The starting design is an antibody Fv that sits against the helices of a tetratricopeptide repeat protein from Thiohalophilus sp. All structures and binding effects described here come from computation rather than measurement.

Target: MDADLLSRLVLYSNDSELVESIRKVAETGDIDAQYALGLIYAEGRGIEPDLVAAYRWLSRALEAGDKDAGDLRHIVLQQMNPLQIAEAEREQSGVCWQ

Starting design: VH: EVQLVESGGGLVQPGGSLRLSCAASGFNLIFKVIHWVRQAPGKGLEWVASISQYSGSTSYADSVKGRFTISADTSKNTAYLQMNSLRAEDTAVYYCARAFYPLNLFGGIYYAGYFRYWGQGTLVTVSS VL: DIQMTQSPSSLSASVGDRVTITCRASQSIYNHLAWYQQKPGKAPKLLIYSASTLKSGVPSRFSGSRSGTDFTLTISSLQPEDFATYYCQQYYSGNLTFGQGTKVEIK

Structure prediction before any mutation:
């Protein structure tokens, strides 16, 4: 991921256009961007918090090799209700594999 | 692969200064927490300091507050420990270690602070 | 600061023995406890986090448990590669602390 984009995330943490830029990078398979989206969605940084989206992006980062994403995903999971868990597992199954 | 490589250790006189580096590769340090942990010869592990670029926060053990400063340069993917006013008891192998960012989802309860990845260490000897 | 009292400081054991190492926290830390293994001249290696969760790739003979503020690392059948020093570490507070370590030596 572009270091300048990441530095802007730190400096301008509530910028929704920046979140969209990071999402586009994450969609290319960039592990750091996927992990960053997990953090952003879990905390609601620049967007409304969304634990389902956080779980989904952390799952992708984990599958791509970021072991810490698994630990973070576990924390997120403990705060999700059964409907959110079902939603996350359904979306992950439909999106995970290529 | 994830790697952390410490450098900058050496022999220094009491009252002197030294700067340690922790070069990170295989990940972007912005989204992780970098810690320094030290181990005096023949002794146990002691946490020293931590930095999160993502949250903009730093923290220090009481034994080093006011003498040590942790920082990072995102363009070099490298964290630093500036050690000033060094004392004989600062003699140790200094490790850098990586932890995931501790989410503050629920009233400031932190669920992170364990270290999956460690560097190999760099020796600092403070001796007259 | 949260003090971690680890015991014993050392023990001698034979291959195949069951080994138990304990840590006591000076206050409740819930399950925010990790265990590390360290061999001479090497950096520590994470074995267990969240008191009982085994890190991927760590042999199943290692296990962790919690009873209140008392935490236990168990090696069910000691192997030659398990002779090392073991540390517990709390991460409930931002001022992280380690136990003093337990050296496991060959008998």
């Amino acid at each position: 991921m572009d270091a300048d984009l990441l530095s802007r995330l730190v400096l301008y943490s509530n910028d929704s256009e920046l979140v969209e830029s990071i999402r586009k990078v994450a969609e290319t398979g960039d592990i750091d961007a996927q992990y960053a989206l997990g953090l952003i969605y879990a905390e609601g940084r620049g967007i409304e918090p969304d634990l389902v989206a956080a779980y989904r992006w952390l799952s992708r980062a984990l599958e791509a090799g970021d072991k810490d994403a698994g630990d973070l995903r576990h924390i997120v999971l403990q705060q999700m209700n059964p409907l959110q868990i079902a939603e996350a597992e359904r979306e992950q199954s439909g999106v995970c594999w290529q | 692969e994830v790697q952390l490589v410490e450098s900058g250790g050496g022999l220094v006189q009491p009252g002197g200064s030294l700067r340690l580096s922790c070069a990170a590769s295989g990940f972007n340090l912005i989204f992780k927490v970098i810690h320094w942990v030290r181990q005096a010869p023949g002794k146990g592990l002691e946490w020293v300091a931590s930095i999160s670029q993502y949250s903009g926060s730093t923290s220090y053990a009481d034994s080093v507050k006011g003498r040590f400063t942790i920082s990072a340069d995102t363009s070099k993917n490298t964290a630093y420990l500036q050690m000033n006013s060094l004392r004989a008891e600062d003699t140790a192998v200094y490790y850098c270690a990586r932890a995931f960012y501790p989410l503050n989802l629920f009233g400031g309860i932190y669920y992170a602070g364990y270290f999956r990845y460690w560097g190999q260490g760099t020796l600092v000897t403070v001796s007259s | 600061d949260i003090q971690m009292t680890q015991s014993p400081s050392s023990l001698s054991a034979s291959v195949g023995d069951r080994v138990t190492i304990t840590c006591r926290a000076s206050q409740s830390i819930y399950n925010h406890l990790a265990w590390y293994q360290q061999k001479p001249g090497k950096a520590p290696k994470l074995l267990i986090y969240s008191a009982s969760t085994l890190k991927s790739g760590v042999p199943s003979r290692f296990s962790g448990s919690r009873s209140g503020t008392d935490f236990t690392l168990t090696i069910s059948s000691l192997q030659p590669e398990d002779f090392a020093t073991y540390y517990c570490q709390q991460y409930y507070s931002g001022n992280l602390t380690f136990g003093q370590g337990t050296k496991v030596e060959i008998k």

Numbering runs sequentially along each chain, not by an antibody scheme. The heavy chain makes the contacts, with the light chain standing clear. In CDR-H1, heavy Phe31 lies in a largely hydrophobic patch around target Leu6 and Tyr35. In CDR-H2, heavy Tyr54 meets target Leu39, Glu43 and Arg45. CDR-H3 stretches from there to target Asp68 and Asp71, which form an acidic patch with Asp66.

## Step 1: Heavy 32 and 98

Heavy lysine 32 goes to arginine and heavy arginine 98 to glutamate. The lysine rests on target Tyr35 and forms salt bridges with Asp66 and Asp68; the arginine also pairs with Asp68. Predicted affinity is far lower than at the start, and no reliable pose emerges. A negative charge facing the acidic patch is the likely cause, though it is not tested alone.

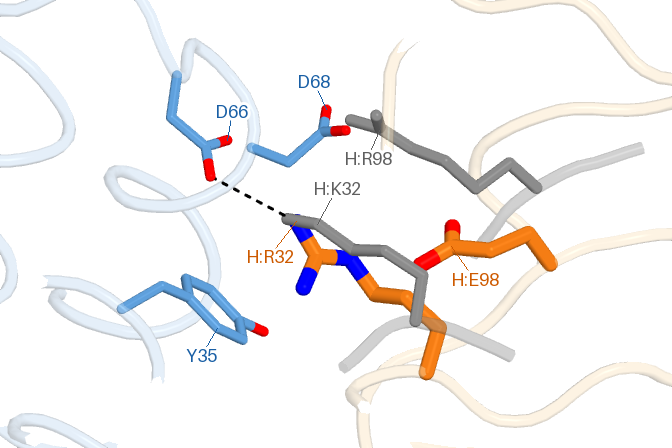
Heavy lysine 32 to arginine and arginine 98 to glutamate, with old side chains gray, new ones orange, and target Tyr35, Asp66 and Asp68 blue. These views use one predicted model apiece and draw its polar contacts as dashes; only those that persist from model to model count as bonds in the text.

## Step 2: Heavy 31 and 106

This step combines heavy phenylalanine 31 to tyrosine with heavy phenylalanine 106 to lysine. The first ring nestles among target residues including Leu6, Leu9, Tyr35 and Ala36, while the second touches target Gln79. Modelled engagement is greatly reduced, so the starting design remains the current lead. The complex is too uncertain to inspect, but burying a hydroxyl in the hydrophobic patch could be costly, and the lysine may contribute.

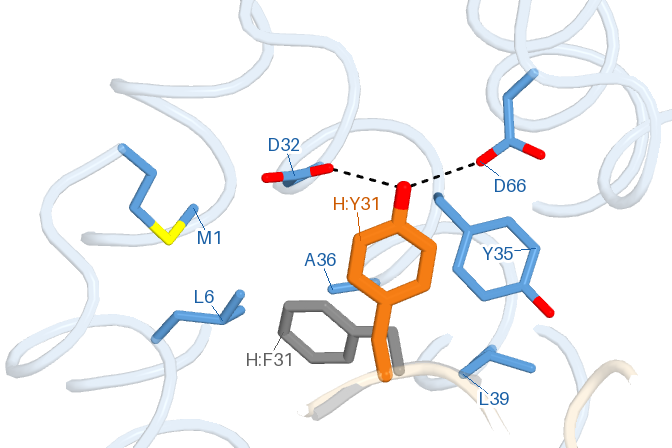
Heavy phenylalanine 31 to tyrosine among target Met1, Leu6, Tyr35, Ala36 and Leu39.

## Step 3: Heavy 100 and 113

In CDR-H3, heavy phenylalanine 100 goes to proline and heavy glycine 113 to serine. The phenylalanine covers target Asp68, Asp71, Leu72 and Ile75; the glycine has no lasting contact. For predicted binding the pair is highly beneficial, and both are carried forward. Proline keeps all those neighbors except Ile75, and serine makes no stable contact. Heavy Tyr101 gains a backbone hydrogen bond to target Tyr35 and heavy Phe106 reaches target Leu51, although heavy Arg116 loses its bridge to target Asp68. Either substitution could be settling the loop by restricting its backbone.

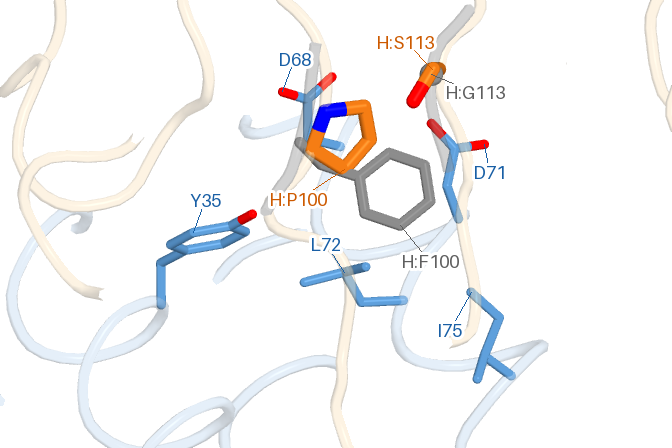
Heavy phenylalanine 100 to proline and glycine 113 to serine, with target Tyr35, Asp68, Asp71, Leu72 and Ile75.

## Step 4: Heavy 99 and 100

Next come heavy alanine 99 to glycine and heavy proline 100 to alanine. The old alanine grazes target Asp68, and the proline lies against target Asp68, Asp71 and Leu72. As a result, computed affinity decreases, and neither is kept. Heavy Ala100 no longer reaches target Asp71, and heavy Lys32 loses its bridge to target Asp68. Both substitutions add backbone freedom, which may loosen the loop.

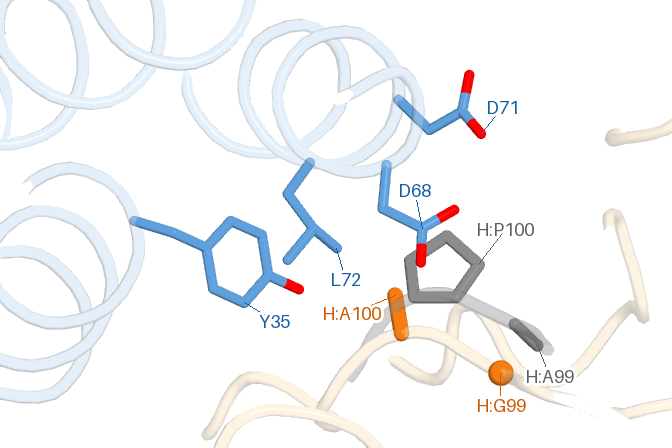
Heavy proline 100 to alanine and alanine 99 to glycine near target Tyr35, Asp68, Asp71 and Leu72.

## Step 5: Heavy 54

Heavy tyrosine 54, which now touches target Leu9 and Leu39 and hydrogen-bonds to Arg45, goes to phenylalanine. Under this substitution predicted affinity goes up, and the variant becomes the current lead. The residue still meets target Leu39 and Arg45 and keeps its backbone hydrogen bond, while heavy Tyr101 gains a bond to that arginine. The hydroxyl may have cost more to desolvate than it repaid.

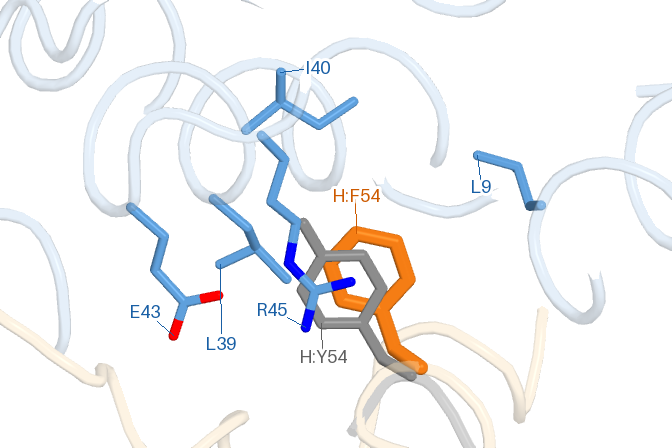
Heavy tyrosine 54 to phenylalanine beside target Leu9, Leu39, Ile40, Glu43 and Arg45.

## Step 6: Heavy 32

Heavy lysine 32 to arginine returns alone, at the site bridging target Asp66 and Asp68. Judged against the current lead, the modelled hold is neither firmer nor looser, and lysine stays. Arginine keeps both bridges and adds one to target Asp32 without evident benefit. Either cation seems to serve, which points to heavy Glu98 as the trouble in step 1.

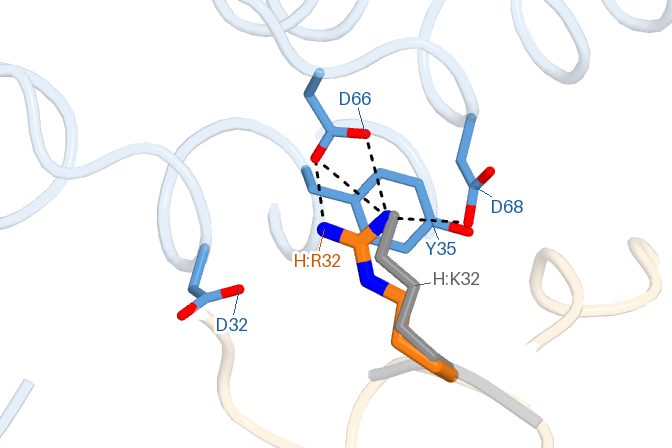
Heavy lysine 32 to arginine with target Asp32, Tyr35, Asp66 and Asp68.

## Step 7: Heavy 28 and 55

Heavy asparagine 28 goes to threonine and heavy serine 55 to histidine. The asparagine touches target Leu6 and hydrogen-bonds to Asp32; the serine only brushes target Arg45. The variant's predicted affinity is lower than the current lead's, and it is set aside. Threonine keeps the hydrogen bonds but loses target Leu6, while histidine bonds to target Glu43. That new bond may not repay the cost of accommodating a ring.

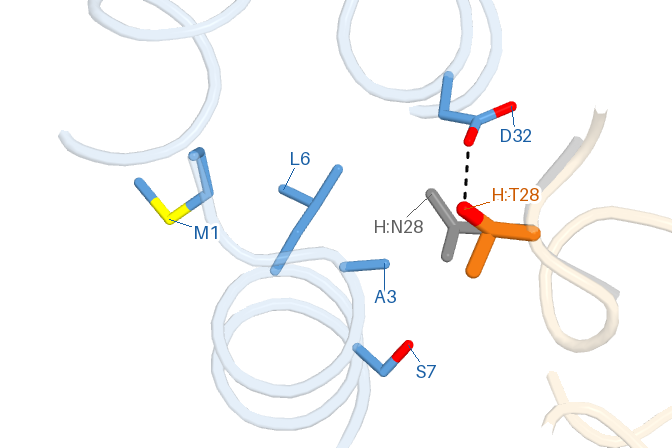
Heavy asparagine 28 to threonine near target Met1, Ala3, Leu6, Ser7 and Asp32.

## Step 8: Heavy 28

Heavy asparagine 28 to threonine is now tried alone against target Leu6 and Asp32. Computed engagement is comparable to the current lead's, which stands. Threonine reproduces the asparagine's contacts, so the previous loss probably involves the histidine, by itself or in combination.

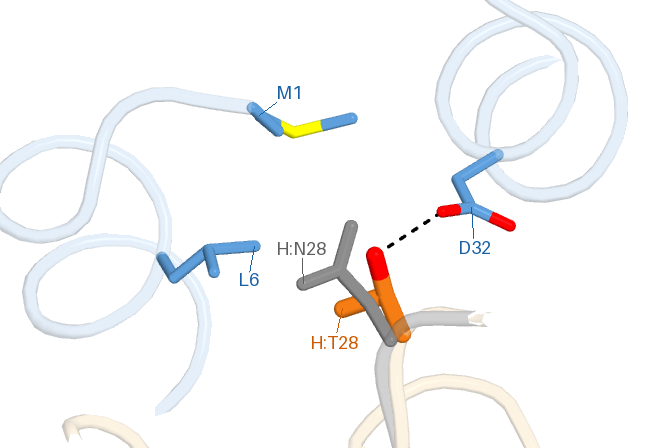
Heavy asparagine 28 to threonine beside target Met1, Leu6 and Asp32.

## Step 9: Heavy 101 and 104

Heavy tyrosine 101 goes to serine and heavy asparagine 104 to glutamine. The tyrosine leans on target Leu39 and hydrogen-bonds to Glu43 and Arg45. The two residues also make backbone hydrogen bonds, to target Tyr35 and Glu43 respectively. For predicted binding the pair is inconsequential, and it is not adopted. The ring's contacts vanish but both backbone bonds survive, suggesting that these matter more than the side chains.

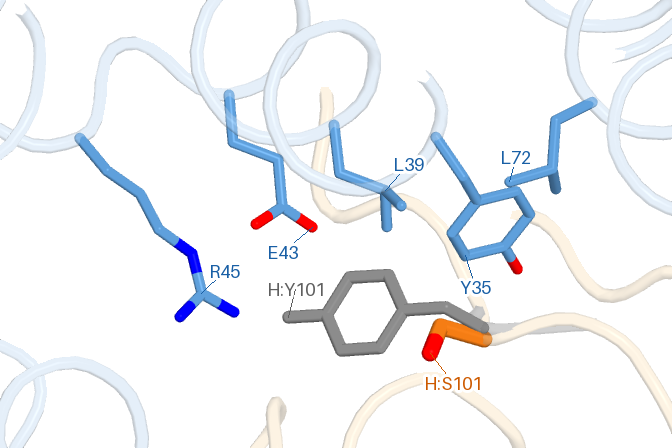
Heavy tyrosine 101 to serine with target Tyr35, Leu39, Glu43 and Arg45.

## Step 10: Heavy 32 and 114

This step takes heavy lysine 32 to serine and heavy tyrosine 114 to asparagine. The lysine pairs with target Asp66 and Asp68, and the tyrosine hydrogen-bonds to target Asp71. Expected affinity decreases sharply, and both are dropped. The shorter residues only skim target Tyr35 and Asp71, and heavy Tyr101 loses its backbone bond. Removing a cation from the acidic patch is a plausible cause, though the two effects cannot be separated.

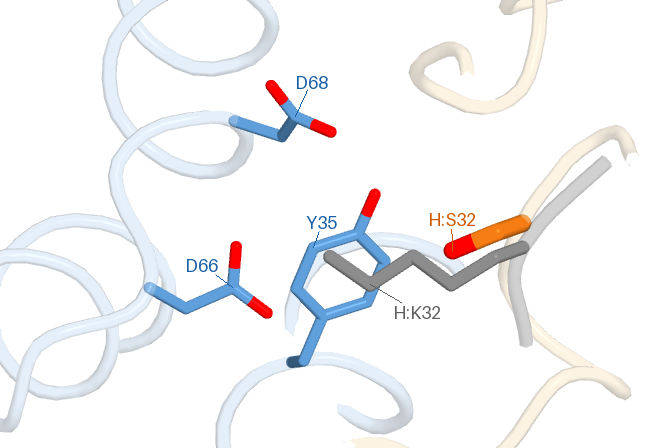
Heavy lysine 32 to serine opposite target Tyr35, Asp66 and Asp68.

## Step 11: Heavy 27

Heavy phenylalanine 27, in glancing contact with target Asp32, goes to tryptophan. Predicted affinity holds steady, and phenylalanine stays. The larger ring makes the same marginal contact, presumably because it lies at the rim of the interface.

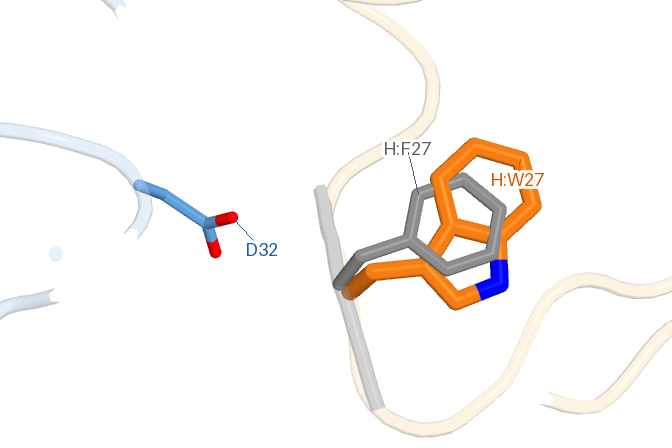
Heavy phenylalanine 27 to tryptophan near target Asp32.

## Step 12: Heavy 101 and 106

Heavy tyrosine 101 goes to arginine and heavy phenylalanine 106 to leucine. The tyrosine bonds to target Tyr35, Glu43 and Arg45, while the phenylalanine has no persistent contact in the current lead. The modelled hold is looser, so neither is retained. Arginine bridges to target Glu43 but sits close to Arg45 and loses the backbone bond to Tyr35; leucine finds no steady partner. Since the serine variant was tolerated, repulsion or a displaced backbone is a likelier cause than the missing tyrosine ring.

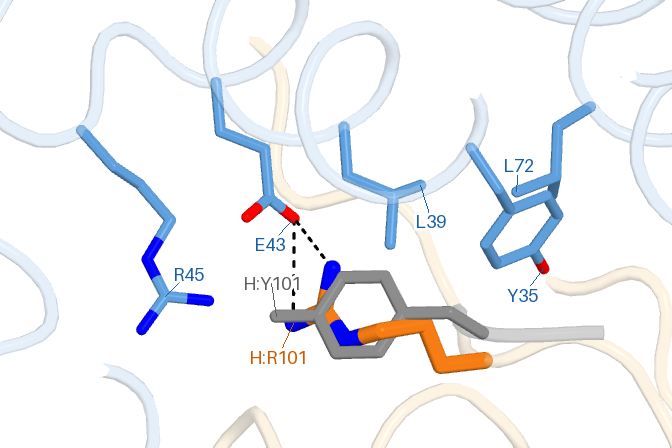
Heavy tyrosine 101 to arginine with target Tyr35, Leu39, Glu43 and Arg45.

## Step 13: Heavy 100

Heavy proline 100, seated on target Asp68, Asp71 and Leu72, goes to tyrosine. Computed affinity is lower than the current lead's, and proline stays. Tyrosine reaches target Ile75, but heavy Leu103 and Tyr110 lose that residue, and heavy Tyr101 loses its backbone bond. Together with steps 3 and 4, this suggests that proline's compact rigidity is worth more here than aromatic surface.

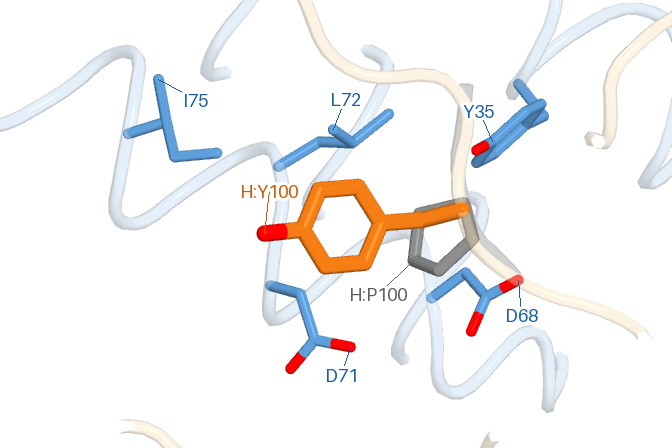
Heavy proline 100 to tyrosine against target Asp68, Asp71, Leu72 and Ile75.

## Step 14: Heavy 28 and 114

Heavy asparagine 28 goes to lysine and heavy tyrosine 114 to arginine. The old residues hydrogen-bond to target Asp32 and Asp71 respectively. Predicted engagement improves, and both enter the current lead. Lysine lies on target Leu6 and Asp32, keeping the backbone bond without forming a salt bridge. Arginine bridges to target Asp71, and heavy Arg116 regains its bridge to target Asp68. Added positive charge probably suits this acidic surface, but neither substitution can take sole credit.

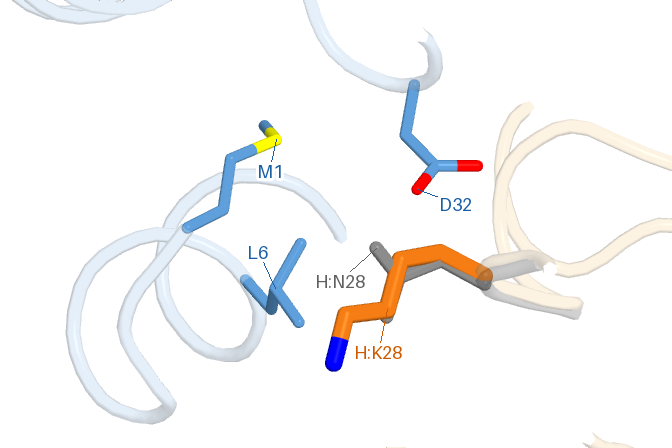
Heavy asparagine 28 to lysine beside target Met1, Leu6 and Asp32.

## Step 15: Heavy 105

Heavy leucine 105, resting on target Ala42, goes to isoleucine. For modelled binding this makes little difference, and leucine stays. Isoleucine meets target Val76 and Gln79 instead, apparently trading one small contact surface for another.

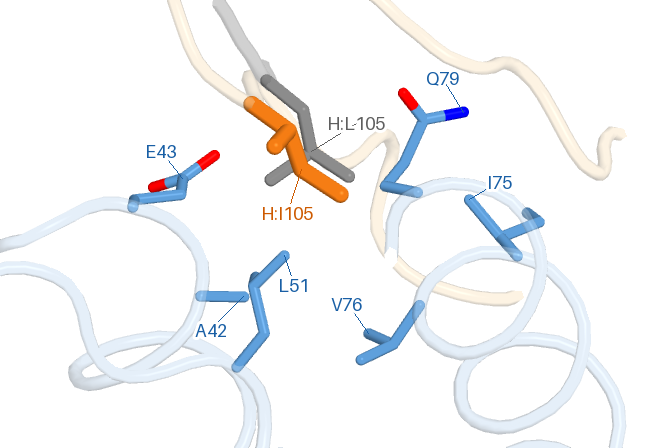
Heavy leucine 105 to isoleucine among target Ala42, Leu51, Val76 and Gln79.

## The resulting design

The best design comes from step 14, with a confidently modelled interface and far better predicted binding than the start. Its new residues are heavy Lys28, Phe54, Pro100, Ser113 and Arg114.

Final design: VH: EVQLVESGGGLVQPGGSLRLSCAASGFKLIFKVIHWVRQAPGKGLEWVASISQFSGSTSYADSVKGRFTISADTSKNTAYLQMNSLRAEDTAVYYCARAPYPLNLFGGIYYASRFRYWGQGTLVTVSS VL: DIQMTQSPSSLSASVGDRVTITCRASQSIYNHLAWYQQKPGKAPKLLIYSASTLKSGVPSRFSGSRSGTDFTLTISSLQPEDFATYYCQQYYSGNLTFGQGTKVEIK

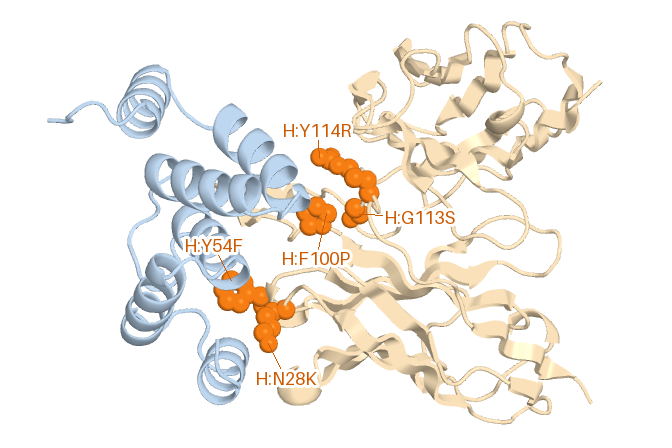
The whole final complex, with the target pale blue, the binder pale orange and side chains that differ from the start as orange spheres.

The predictions favor cations facing target Asp66, Asp68 and Asp71: lysine or arginine at heavy 32, supported by arginines at heavy 98, 114 and 116. They favor phenylalanine at heavy 31 and 54 on the hydrophobic surface from target Leu6 to Ile40. In CDR-H3 they prefer proline at heavy 100, with heavy 101 making its backbone bond to target Tyr35 and heavy Leu103 lying on target Leu39, Leu72 and Ile75. Heavy 27, 28, 104 and 105 appear more forgiving.

They disfavor a large aromatic at heavy 100. On the less certain evidence of paired substitutions, they also argue against adding an acid or removing a cation at the acidic patch, and against a hydroxyl on heavy Phe31, histidine at heavy 55, extra flexibility at heavy 99 and 100, or a positive charge beside target Arg45.